# Reading a Discoidin Domain, One Trial at a Time

The target is a discoidin domain-containing protein from Bacteroidales, and the sequence here may be just one domain of it. Discoidin domains are compact folds built mainly from beta strands, and many bind their partners through surface loops.

Target sequence: MNKQYQYNGVTTLTDGLKGNGNYKTGRWIAFYRNDMDVTIDLQQPTEISSVAFTTCVEKGDWVFDARGFTVEVSDDGNNFTEVASEEYPAMKESDRNGLYEHKLTFTLVQARYVRVLVPSEKSIPQWHGGRGNSGFLFVDEVTIE

The binder is an antibody Fv, with a heavy chain (H:) and a light chain (L:). Residues are numbered sequentially along each chain, and names without a prefix belong to the target.

Starting binder: VH: QVQLQQSGPELVRPGASVKMSCKASGYTFDDSSIHWVKQRPGQALEWIGMIRPYYGETTLNQKFRGKATLNVDKSSNTAYMQLSSLTSEDSAVYYCARRYDFVEYWGQGTTLTVSS VL: DIQMTQSPASLSASVGETVTITCRASENILIFFTWYQQKQGKSPQLLVYNAGKTEEGVPSRFSGSGSGTQFSLKINSLQPEDFGGYFCQHAGFDTTTFGGGTKLEVK

Modelled complex:
């Protein structure tokens, strides 16, 4: 059974924003010189085995894909255990603009709290005119299943 | 070399519609937004809107909602702008521009004259 | 929407003089700010991008400075070809805002 959860951006605010596949509608949550670090309260212990999110990429606007993806879980909201992690290489010149889906799957675990860490690009690659500057990270809704 | 070749001058009557083109070359068309800008004689530049070819997404300045429609044909690397319900206020030079790194690379402009 | 206030609207100067044109943004726009030159009847030509980086081929007498909300274009030792129009621009994700322009005329 799929559960989709809203998140409140970098500061864990309670007002929900949703991405709709359009990175410029104001529904995307943007991070600049910052990482996404959100904790989602599932309201009760829940069995989960995956977490997913989508980014958009618009290289000409310095909007780049995530540099990593880490999922931690907790029963009490204070003590977190990492259940999955992945690092992503910097985007190549041949990588296209578009939507990029990211999903981590892991051994089924029961948790109430899920922490999702998504690093942004901190140093735009040398092939790009914006090289050395930080990129923007635009993230859609996090999906927990 | 990035090049944006715009269609030729237009002379039209009030109430008509016109469709302008902007053919792009020298870069991957899907990787950049195309912006449209209006400039009346002796006046400042006015942003009309933009389209992102990969997504097909458009955004318009509120002043141009209902006036301008933006489209692309990815097979020909061409952006289009249609202006409807033309009045003398629409007489201007219209530019298309490719945006990359927050900078515009401009076409040569299309002159539109709306005259009775 | 972000507003760009450019000044002066017109400026008279002699060849060899140094002039400064300014733009103020209504909000912090970091360095996402550009200067263009526009000769009458011609499309805009890029001078300075990212607030202070000079485009390739642009003479070194042109320099940009500023960040946040306050930006300047300085032209040292004006040459005859420098007279014409100048304008600033902020490029946003979903918007573009232009300054009102400056007409630089020979005295």
């Amino acid at each position: 059974m799929n559960k989709q959860y809203q998140y409140n951006g970098v500061t864990t605010l309670t007002d929900g924003l949703k991405g709709n596949g359009n990175y410029k509608t104001g529904r995307w949550i943007a991070f600049y010189r910052n990482d996404m670090d959100v904790t989602i309260d599932l309201q009760q212990p829940t069995e989960i085995s995956s977490v997913a999110f989508t980014t958009c990429v618009e290289k000409g606007d310095w909007v780049f894909d995530a540099r990593g993806f880490t999922v931690e879980v907790s029963d009490d909201g204070n003590n977190f255990t990492e259940v999955a992690s992945e690092e992503y290489p910097a985007m190549k010149e041949s990588d296209r603009n578009g939507l990029y889906e990211h999903k981590l799957t892991f051994t089924l675990v029961q948790a109430r709290y899920v922490r999702v860490l998504v690093p942004s690009e901190k140093s735009i690659p040398q092939w790009h005119g914006g090289r050395g500057n930080s990129g923007f990270l635009f993230v859609d809704e996090v999906t927990i299943e | 070399q990035v090049q944006l070749q715009q269609s030729g001058p237009e002379l039209v009557r009030p109430g008509a519609s016109v469709k302008m083109s902007c053919k792009a070359s020298g870069y991957t068309f899907d990787d950049s937004s195309i912006h449209w800008v209006k400039q009346r004689p002796g006046q400042a530049l006015e942003w009309i809107g933009m389209i992102r070819p990969y997504y097909g997404e458009t955004t318009l300045n509120q002043k141009f909602r209902g006036k301008a429609t933006l489209n692309v044909d990815k097979s020909s690397n061409t952006a289009y702008m249609q202006l409807s319900s033309l009045t003398s206020e629409d007489s201007a030079v219209y530019y298309c521009a490719r945006r990359y790194d927050f900078v515009e690379y401009w076409g040569q402009g299309t002159t539109l004259t709306v005259s009775s | 929407d972000i507003q760009m206030t450019q000044s002066p609207a017109s400026l008279s100067a002699s060849v060899g003089e140094t002039v400064t044109i300014t733009c103020r943004a209504s909000e912090n726009i970091l360095i996402f700010f550009t200067w263009y030159q526009q000769k009458q009847g011609k499309s805009p030509q890029l001078l300075v991008y990212n607030a202070g980086k000079t485009e390739e081929g642009v003479p070194s007498r042109f320099s940009g400075s500023g960040s946040g909300t306050q930006f300047s274009l300085k032209i040292n030792s004006l040459q005859p070809e420098d007279f014409g129009g100048y304008f600033c621009q902020h490029a946003g994700f979903d918007t573009t805002t232009f300054g009102g322009g400056t007409k630089l005329e020979v005295k």

The site is mostly loops, with strand edges beside them. It mixes acidic residues (E58, D61), basic ones (R33, R96), aromatic ones (Y32, W62, F136, F138) and a stretch around N97 and G98. The heavy chain covers E58, R96 and G98, the light chain covers Y32 and F136, and both reach W62.

Every structure and outcome below is computed, not measured, and any of them could be mistaken. Each trial is compared with the parent, meaning the best design so far, and a variant predicted to be better becomes the next parent.

## 1. Three contact residues across both chains

Will H:R52→N, H:F102→V and L:F32→L let the binder engage the target more strongly? In the parent, H:R52 packs against E58 and forms salt bridges with E58 and D61. H:F102 rests on D61 and W62, and L:F32 on W62 and F136.

No, the prediction is far weaker engagement, and the parent stays. The variant isn't placed reliably on the target, so there are no new contacts to read. One likely factor is that asparagine has no charge to offer E58 and D61, though the three swaps can't be separated.

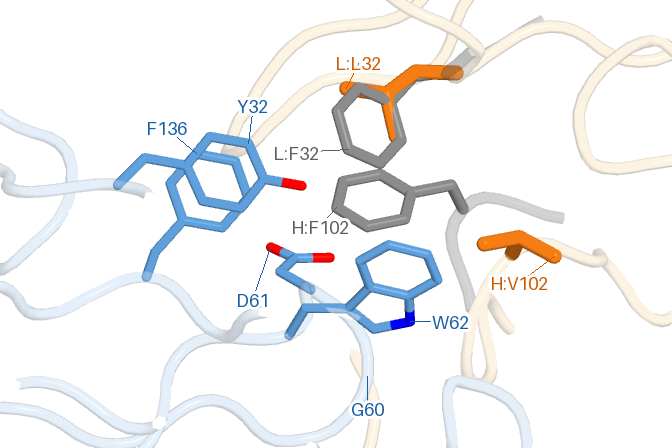
H:F102→V and L:F32→L laid onto the parent's pose, with old side chains gray, new ones orange and target residues Y32, G60, D61, W62 and F136 blue. In every panel, a dashed line is a polar contact in that particular model; the text counts only contacts that most of the models share.

## 2. Four swaps along the heavy chain

Is the variant with H:Y54→L, H:Y55→R, H:Y100→W and H:D101→L predicted to be the better binder here? H:Y54 packs on N97 and G98. H:Y55 hydrogen-bonds to the backbone of V57 and G98 and packs on G98 and L99. H:Y100 packs on G60 and hydrogen-bonds to H128. H:D101 pairs backbone to backbone with G60, hydrogen-bonds to W62 and packs on G129.

No, it is predicted to be far worse, so the parent is unchanged. The pose shifts, H:L54 and H:L101 make only glancing contact, and H:R55 holds nothing steadily. H:W100 keeps G60 but loses H128. Leucine can't hydrogen-bond through its side chain, which may be part of the loss at 101.

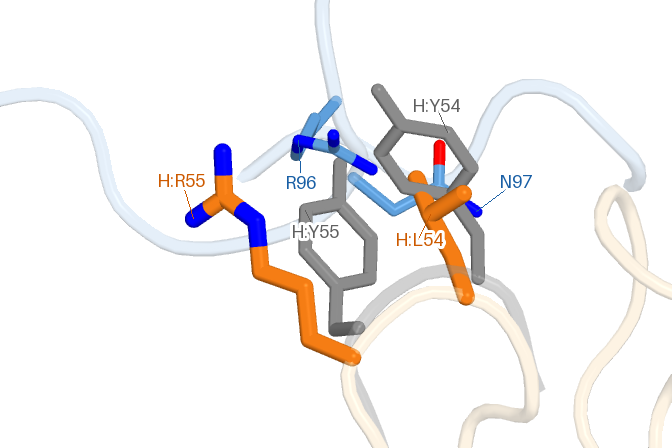
H:Y54→L and H:Y55→R near target residues R96 and N97, with the old binder laid onto the new pose.

## 3. Rearranging the second heavy loop

How would you characterise the binding outcome of H:R52→Y, H:Y54→R and H:E57→A? H:R52 has its salt bridges to E58 and D61, H:Y54 packs on N97 and G98, and H:E57 has no steady contact.

Predicted binding is about unchanged, and the parent stays. H:Y52 now packs on and hydrogen-bonds to E58, while H:R54 forms a salt bridge with that same residue. H:A57 just grazes N22. As the pose shifts, H:D30 loses its salt bridge with R96. A plausible reading is that the positive charge facing E58 has moved from 52 to 54 and not disappeared.

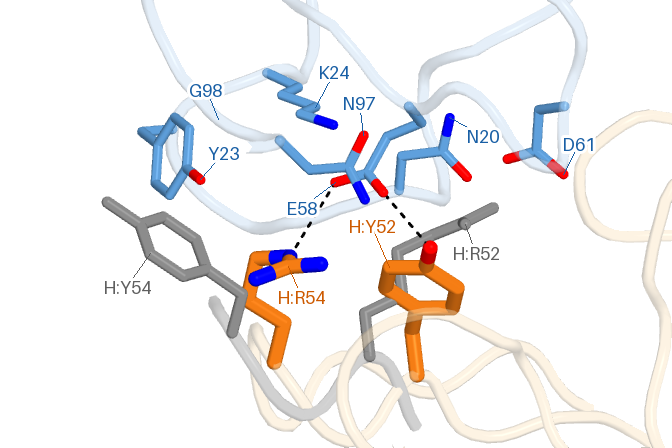
H:R52→Y and H:Y54→R around target residues N20, Y23, K24, E58, D61, N97 and G98.

## 4. Three heavy-chain swaps and a light-chain proline

Can you tell whether H:S33→T, H:Y100→K, H:D101→N and L:F93→P improve or worsen binding to the target? H:S33 only grazes E58, and H:Y100 and H:D101 have the contacts described in trial 2. L:F93 packs on D61, V63, F136 and F138.

They improve it, according to the prediction, and this variant becomes the parent. H:T33 now packs on E58, perhaps helped by its extra methyl group. H:N101 keeps G60 and W62 but not G129, H:K100 hardly meets G60, and L:P93 keeps F136 and F138. Elsewhere H:E57 gains a hydrogen bond to W28, while H:Y55 loses both of its own. With losses and gains mixed, the contacts don't show which swap matters.

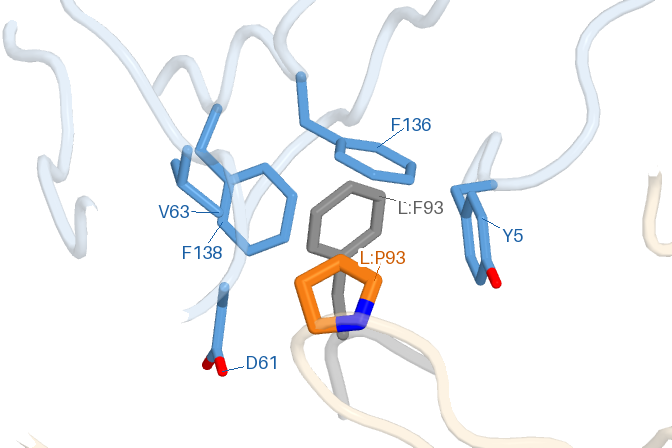
L:F93→P beside target residues Y5, D61, V63, F136 and F138, with the old binder laid onto the new pose.

## 5. Charge and bulk on the heavy chain

Up, down or flat: how do H:D31→K, H:T33→W, H:Y54→Q and H:K100→L affect binding? In the new parent, H:D31 makes a hydrogen bond to N97 through its backbone, H:T33 packs on E58, H:Y54 packs on N97 and G98, and H:K100 makes slight contact with G60.

Down, and by a large margin in the prediction, so the parent holds. No dependable pose emerges. H:D31→K puts a positive charge in the neighbourhood of R96, where repulsion is a reasonable suspicion, but three other swaps came with it.

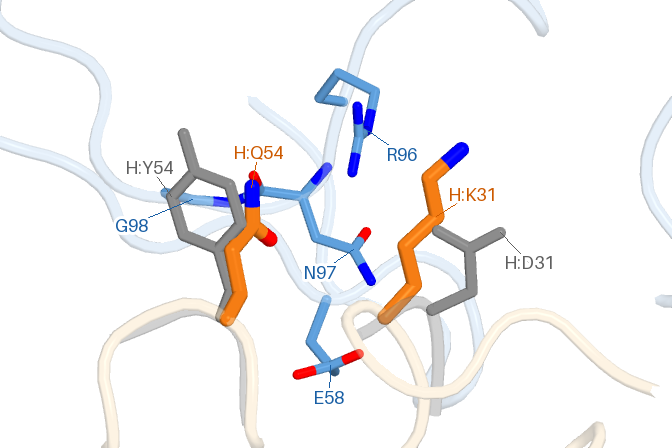
H:D31→K and H:Y54→Q laid onto the parent's pose near target residues E58, R96, N97 and G98.

## 6. Positions 52 and 102 again, with L:D94

Do H:R52→N, H:F102→Q and L:D94→Y cost anything in binding to the target? H:R52 still has its salt bridges to E58 and D61, and H:F102 still packs on D61 and W62. L:D94 has no steady contact.

Yes, much of the predicted binding is lost, and the parent remains. The model again can't settle on a placement. H:F102→Q trades a greasy ring for a polar side chain beside W62, which probably doesn't help, but the shares of blame are unknown.

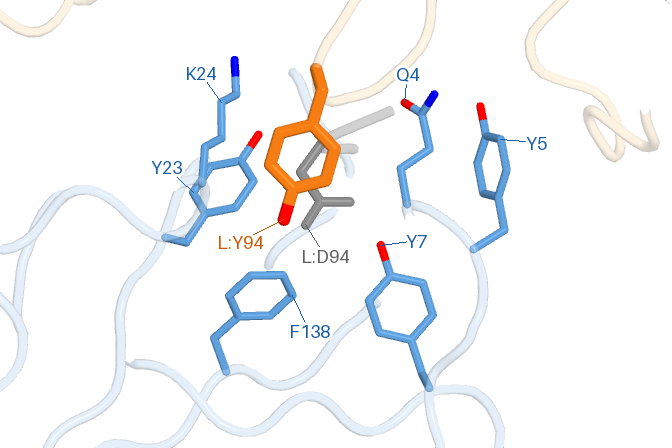
L:D94→Y near target residues Q4, Y5, Y7, Y23, K24 and F138.

## 7. Mostly quiet positions

Will H:S32→M, L:N28→Y, L:H90→T and L:P93→V let the binder engage the target more strongly? H:S32 brushes E58, L:N28 and L:H90 have no steady contact, and L:P93 packs on F136 and F138.

No, far less strongly by prediction, and the parent is kept. There is no trustworthy pose to inspect. Only L:P93 had a substantial contact to lose, so the contacts alone don't explain so large a drop.

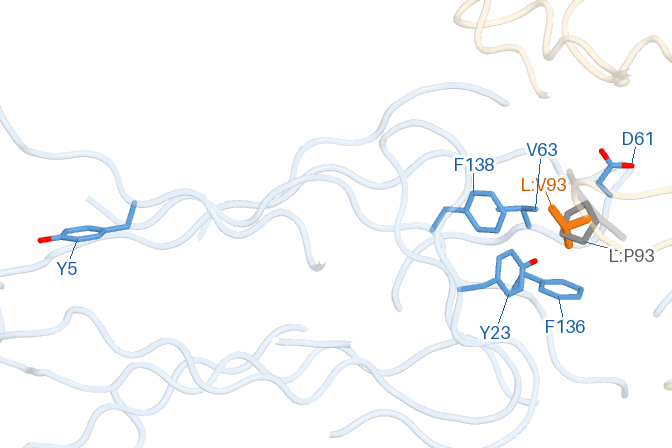
L:P93→V near target residues Y5, Y23, D61, V63, F136 and F138.

## 8. The first light loop, plus H:D31

Is the variant with H:D31→F, L:N28→T, L:L30→F and L:F32→V predicted to be the better binder? H:D31 has its backbone hydrogen bond to N97, and L:N28 touches nothing steadily. L:L30 packs on Y32, and L:F32 on Y32, W62 and F136.

No, it is predicted to be far worse, and the parent stands. Its placement is too uncertain to give contacts. L:F32 sits among three aromatic target residues, and valine has no ring to offer them, which may contribute.

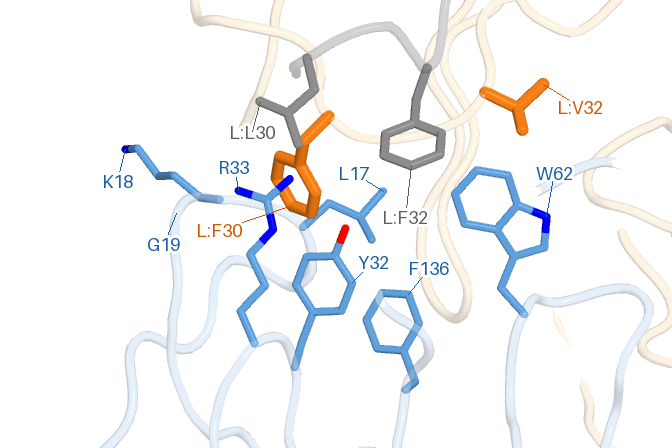
L:L30→F and L:F32→V around target residues L17, K18, G19, Y32, R33, W62 and F136.

## 9. The third heavy loop meets the light chain

How does binding fare with H:R99→N, H:N101→F, L:F32→L and L:D94→F? H:R99 grazes D61. H:N101 pairs with the backbone of G60 and hydrogen-bonds to W62. L:F32 has its three aromatic neighbours, and L:D94 has no steady partner.

Predicted binding is severely impaired, and the parent doesn't change. Once more no reliable pose appears. Leucine at L:32 is greasy but ringless, like the valine of trial 8, so the missing ring is again a candidate, though not an isolated one.

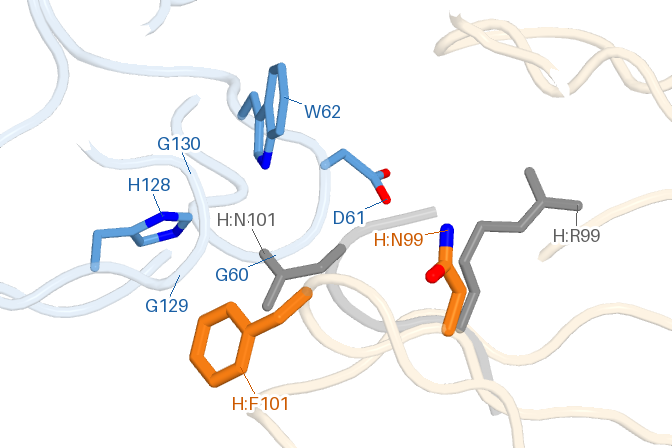
H:R99→N and H:N101→F laid onto the parent's pose near target residues G60, D61, W62, H128, G129 and G130.

## 10. A new charge at L:30

Do H:S32→M, H:Y54→S, L:N28→M and L:L30→R improve or worsen binding? H:S32 brushes E58, H:Y54 packs on N97 and G98, L:N28 has no steady contact, and L:L30 packs on Y32.

They worsen it greatly, the model predicts, and the parent stays. This time there is a pose to read. L:R30 lies against R33, so two positive charges sit close together and probably repel. H:S54 keeps only faint contact with E58 and N97, H:M32 grazes G60, and L:M28 finds nothing. A new hydrogen bond from H:T33 to D61 doesn't make up the difference.

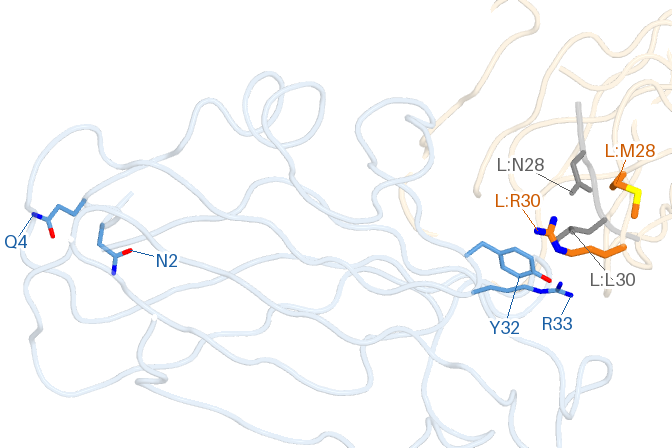
L:N28→M and L:L30→R near target residues N2, Q4, Y32 and R33.

## 11. An aromatic side chain at L:30

Up, down or flat: what do H:Y54→F, L:L30→Y and L:D94→V do to binding? H:Y54 packs on N97 and G98, L:L30 on Y32, and L:D94 has no steady contact.

Up, in the prediction, and this variant is the new parent. H:F54 keeps its ring on N97 and G98 and adds R96. L:Y30 packs on Y5, Y32 and R33. L:V94 packs on Q4 and F138, with a backbone hydrogen bond to Q4. L:I2 and L:E27 also reach N2, while H:N101 loses its hydrogen bond to W62. The larger aromatic surface at L:30 is a likely contributor.

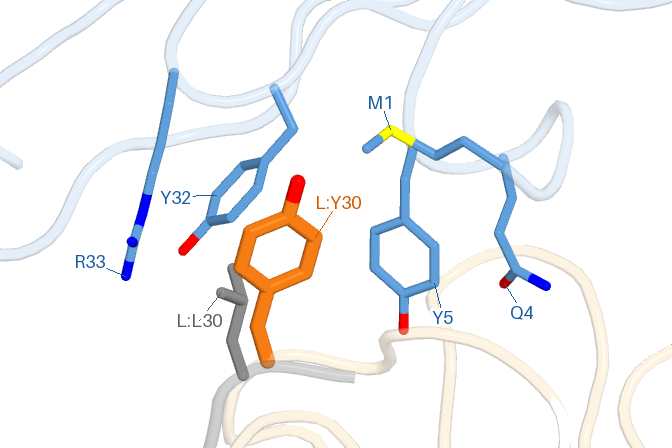
L:L30→Y near target residues M1, Q4, Y5, Y32 and R33.

## 12. Acids in the first heavy loop

Do H:T28→D, H:D30→E and L:N50→I cost anything in binding? H:T28 has no steady contact, H:D30 forms a salt bridge with R96, and L:N50 lightly touches W62.

No cost is predicted. Binding holds at about the same level, and the parent is retained. H:D28 still has no partner, and H:E30 drops the salt bridge and just grazes N97. L:I50, though, packs on W62, and that greasy contact may offset the lost charge pairing.

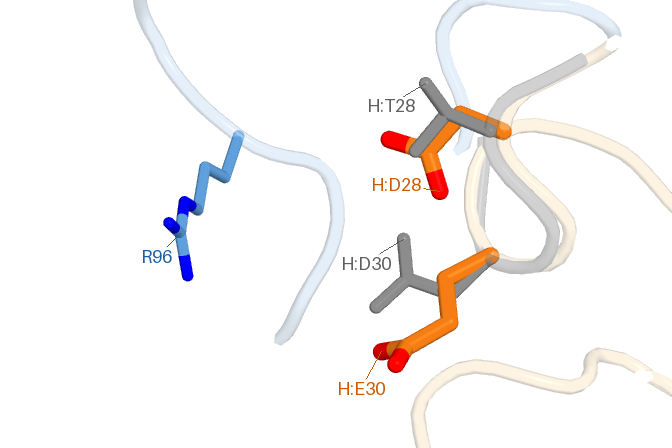
H:T28→D and H:D30→E near target residue R96.

## 13. H:F102 and three companions

Will H:P53→V, H:Y55→S, H:F102→M and L:T54→L let the binder engage the target more strongly? H:Y55 packs on C56 and G98, and H:F102 on D61 and W62. H:P53 and L:T54 have no steady contact.

Yes, more strongly by prediction, and the variant becomes the parent. H:M102 still packs on D61 and W62 and adds a backbone-to-backbone hydrogen bond with G60. H:V53, H:S55 and L:L54 touch nothing steadily. The pose shifts, H:R52 and H:F54 now pack on C56, and H:F54 also reaches L99, while H:R52 gives up its salt bridge with D61. Methionine is long and greasy, which may be why it keeps hold of W62.

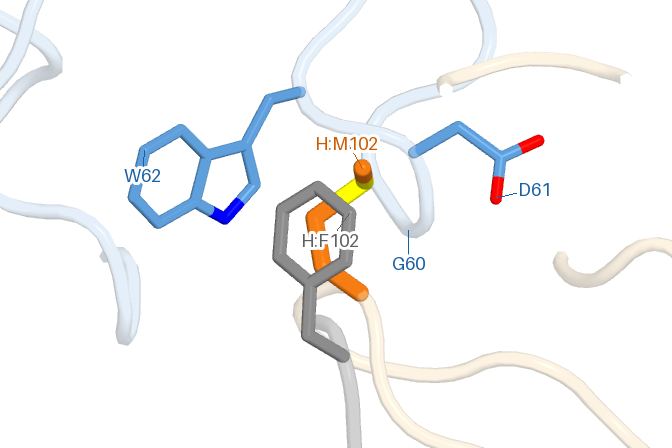
H:F102→M near target residues G60, D61 and W62, with the old binder laid onto the new pose.

## 14. H:D31, L:30 and L:93 together

Is the variant with H:D31→Y, L:Y30→E and L:P93→S predicted to be the better binder? H:D31 now forms a salt bridge with R96 as well as its backbone hydrogen bond to N97. L:Y30 packs on Y32 and R33, and L:P93 on F136 and F138.

No, it is predicted to be far worse, and the parent stays. The pose can't be trusted. Tyrosine has no negative charge to pair with R96, a plausible part of the loss, but the other two swaps also alter contact positions.

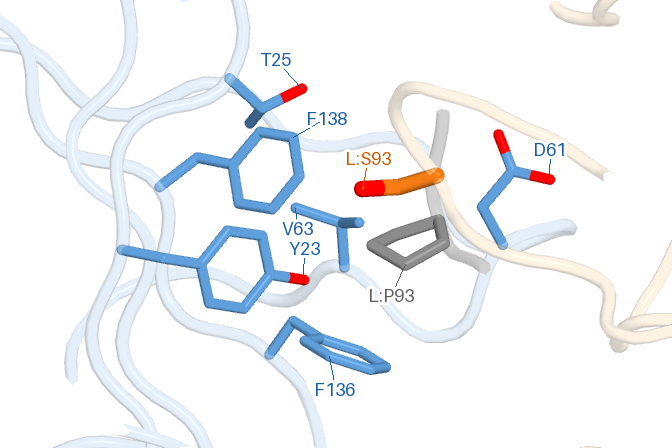
L:P93→S laid onto the parent's pose near target residues Y23, T25, D61, V63, F136 and F138.

## The design that comes out ahead

The best design overall is the variant from trial 13, which also carries the swaps from trials 4 and 11. It is predicted to bind far better than the starting design.

Final binder: VH: QVQLQQSGPELVRPGASVKMSCKASGYTFDDSTIHWVKQRPGQALEWIGMIRVFSGETTLNQKFRGKATLNVDKSSNTAYMQLSSLTSEDSAVYYCARRKNMVEYWGQGTTLTVSS VL: DIQMTQSPASLSASVGETVTITCRASENIYIFFTWYQQKQGKSPQLLVYNAGKLEEGVPSRFSGSGSGTQFSLKINSLQPEDFGGYFCQHAGPVTTTFGGGTKLEVK

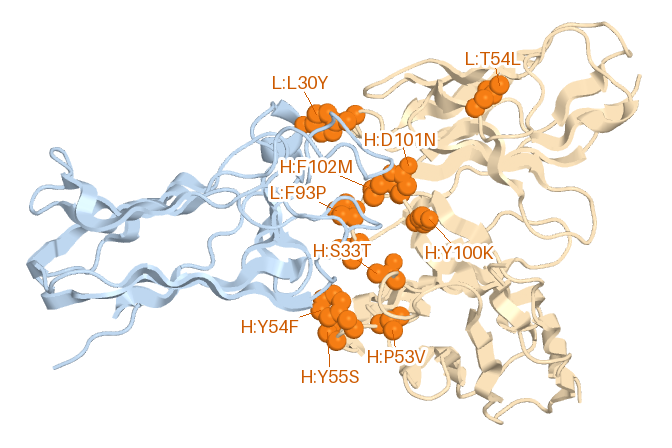
The whole final complex, with the target pale blue, the binder pale orange and the side chains that differ from the start shown as orange spheres.

## What this target wants from a binder

The predictions favor matching charge on the heavy chain. R96 suits an acid at H:31, where lysine, phenylalanine and tyrosine all appear in variants that fall far behind. H:D30 also pairs with R96 but looks more forgiving, since glutamate there comes out level. E58 suits a positive charge from H:52, or possibly from H:54 when H:52 is tyrosine. Asparagine at H:52 sits in two heavy losses.

Near N97 and G98, an aromatic residue at H:54 looks best, while leucine, glutamine and serine all feature in losing variants. H:55 is less demanding, because serine there is part of an improved design. At H:101, asparagine does well and leucine and phenylalanine do not. W62 favors a long, greasy side chain at H:102, either phenylalanine or methionine, over short valine or polar glutamine.

On the light chain, the predictions favor keeping phenylalanine at L:32 among Y32, W62 and F136. Tyrosine suits L:30, whereas arginine beside R33 is best avoided. Proline at L:93 and valine at L:94 both belong to improved designs and rest against F138.

Nearly all these swaps were made in company, so each preference is a lead to test singly and not a settled rule.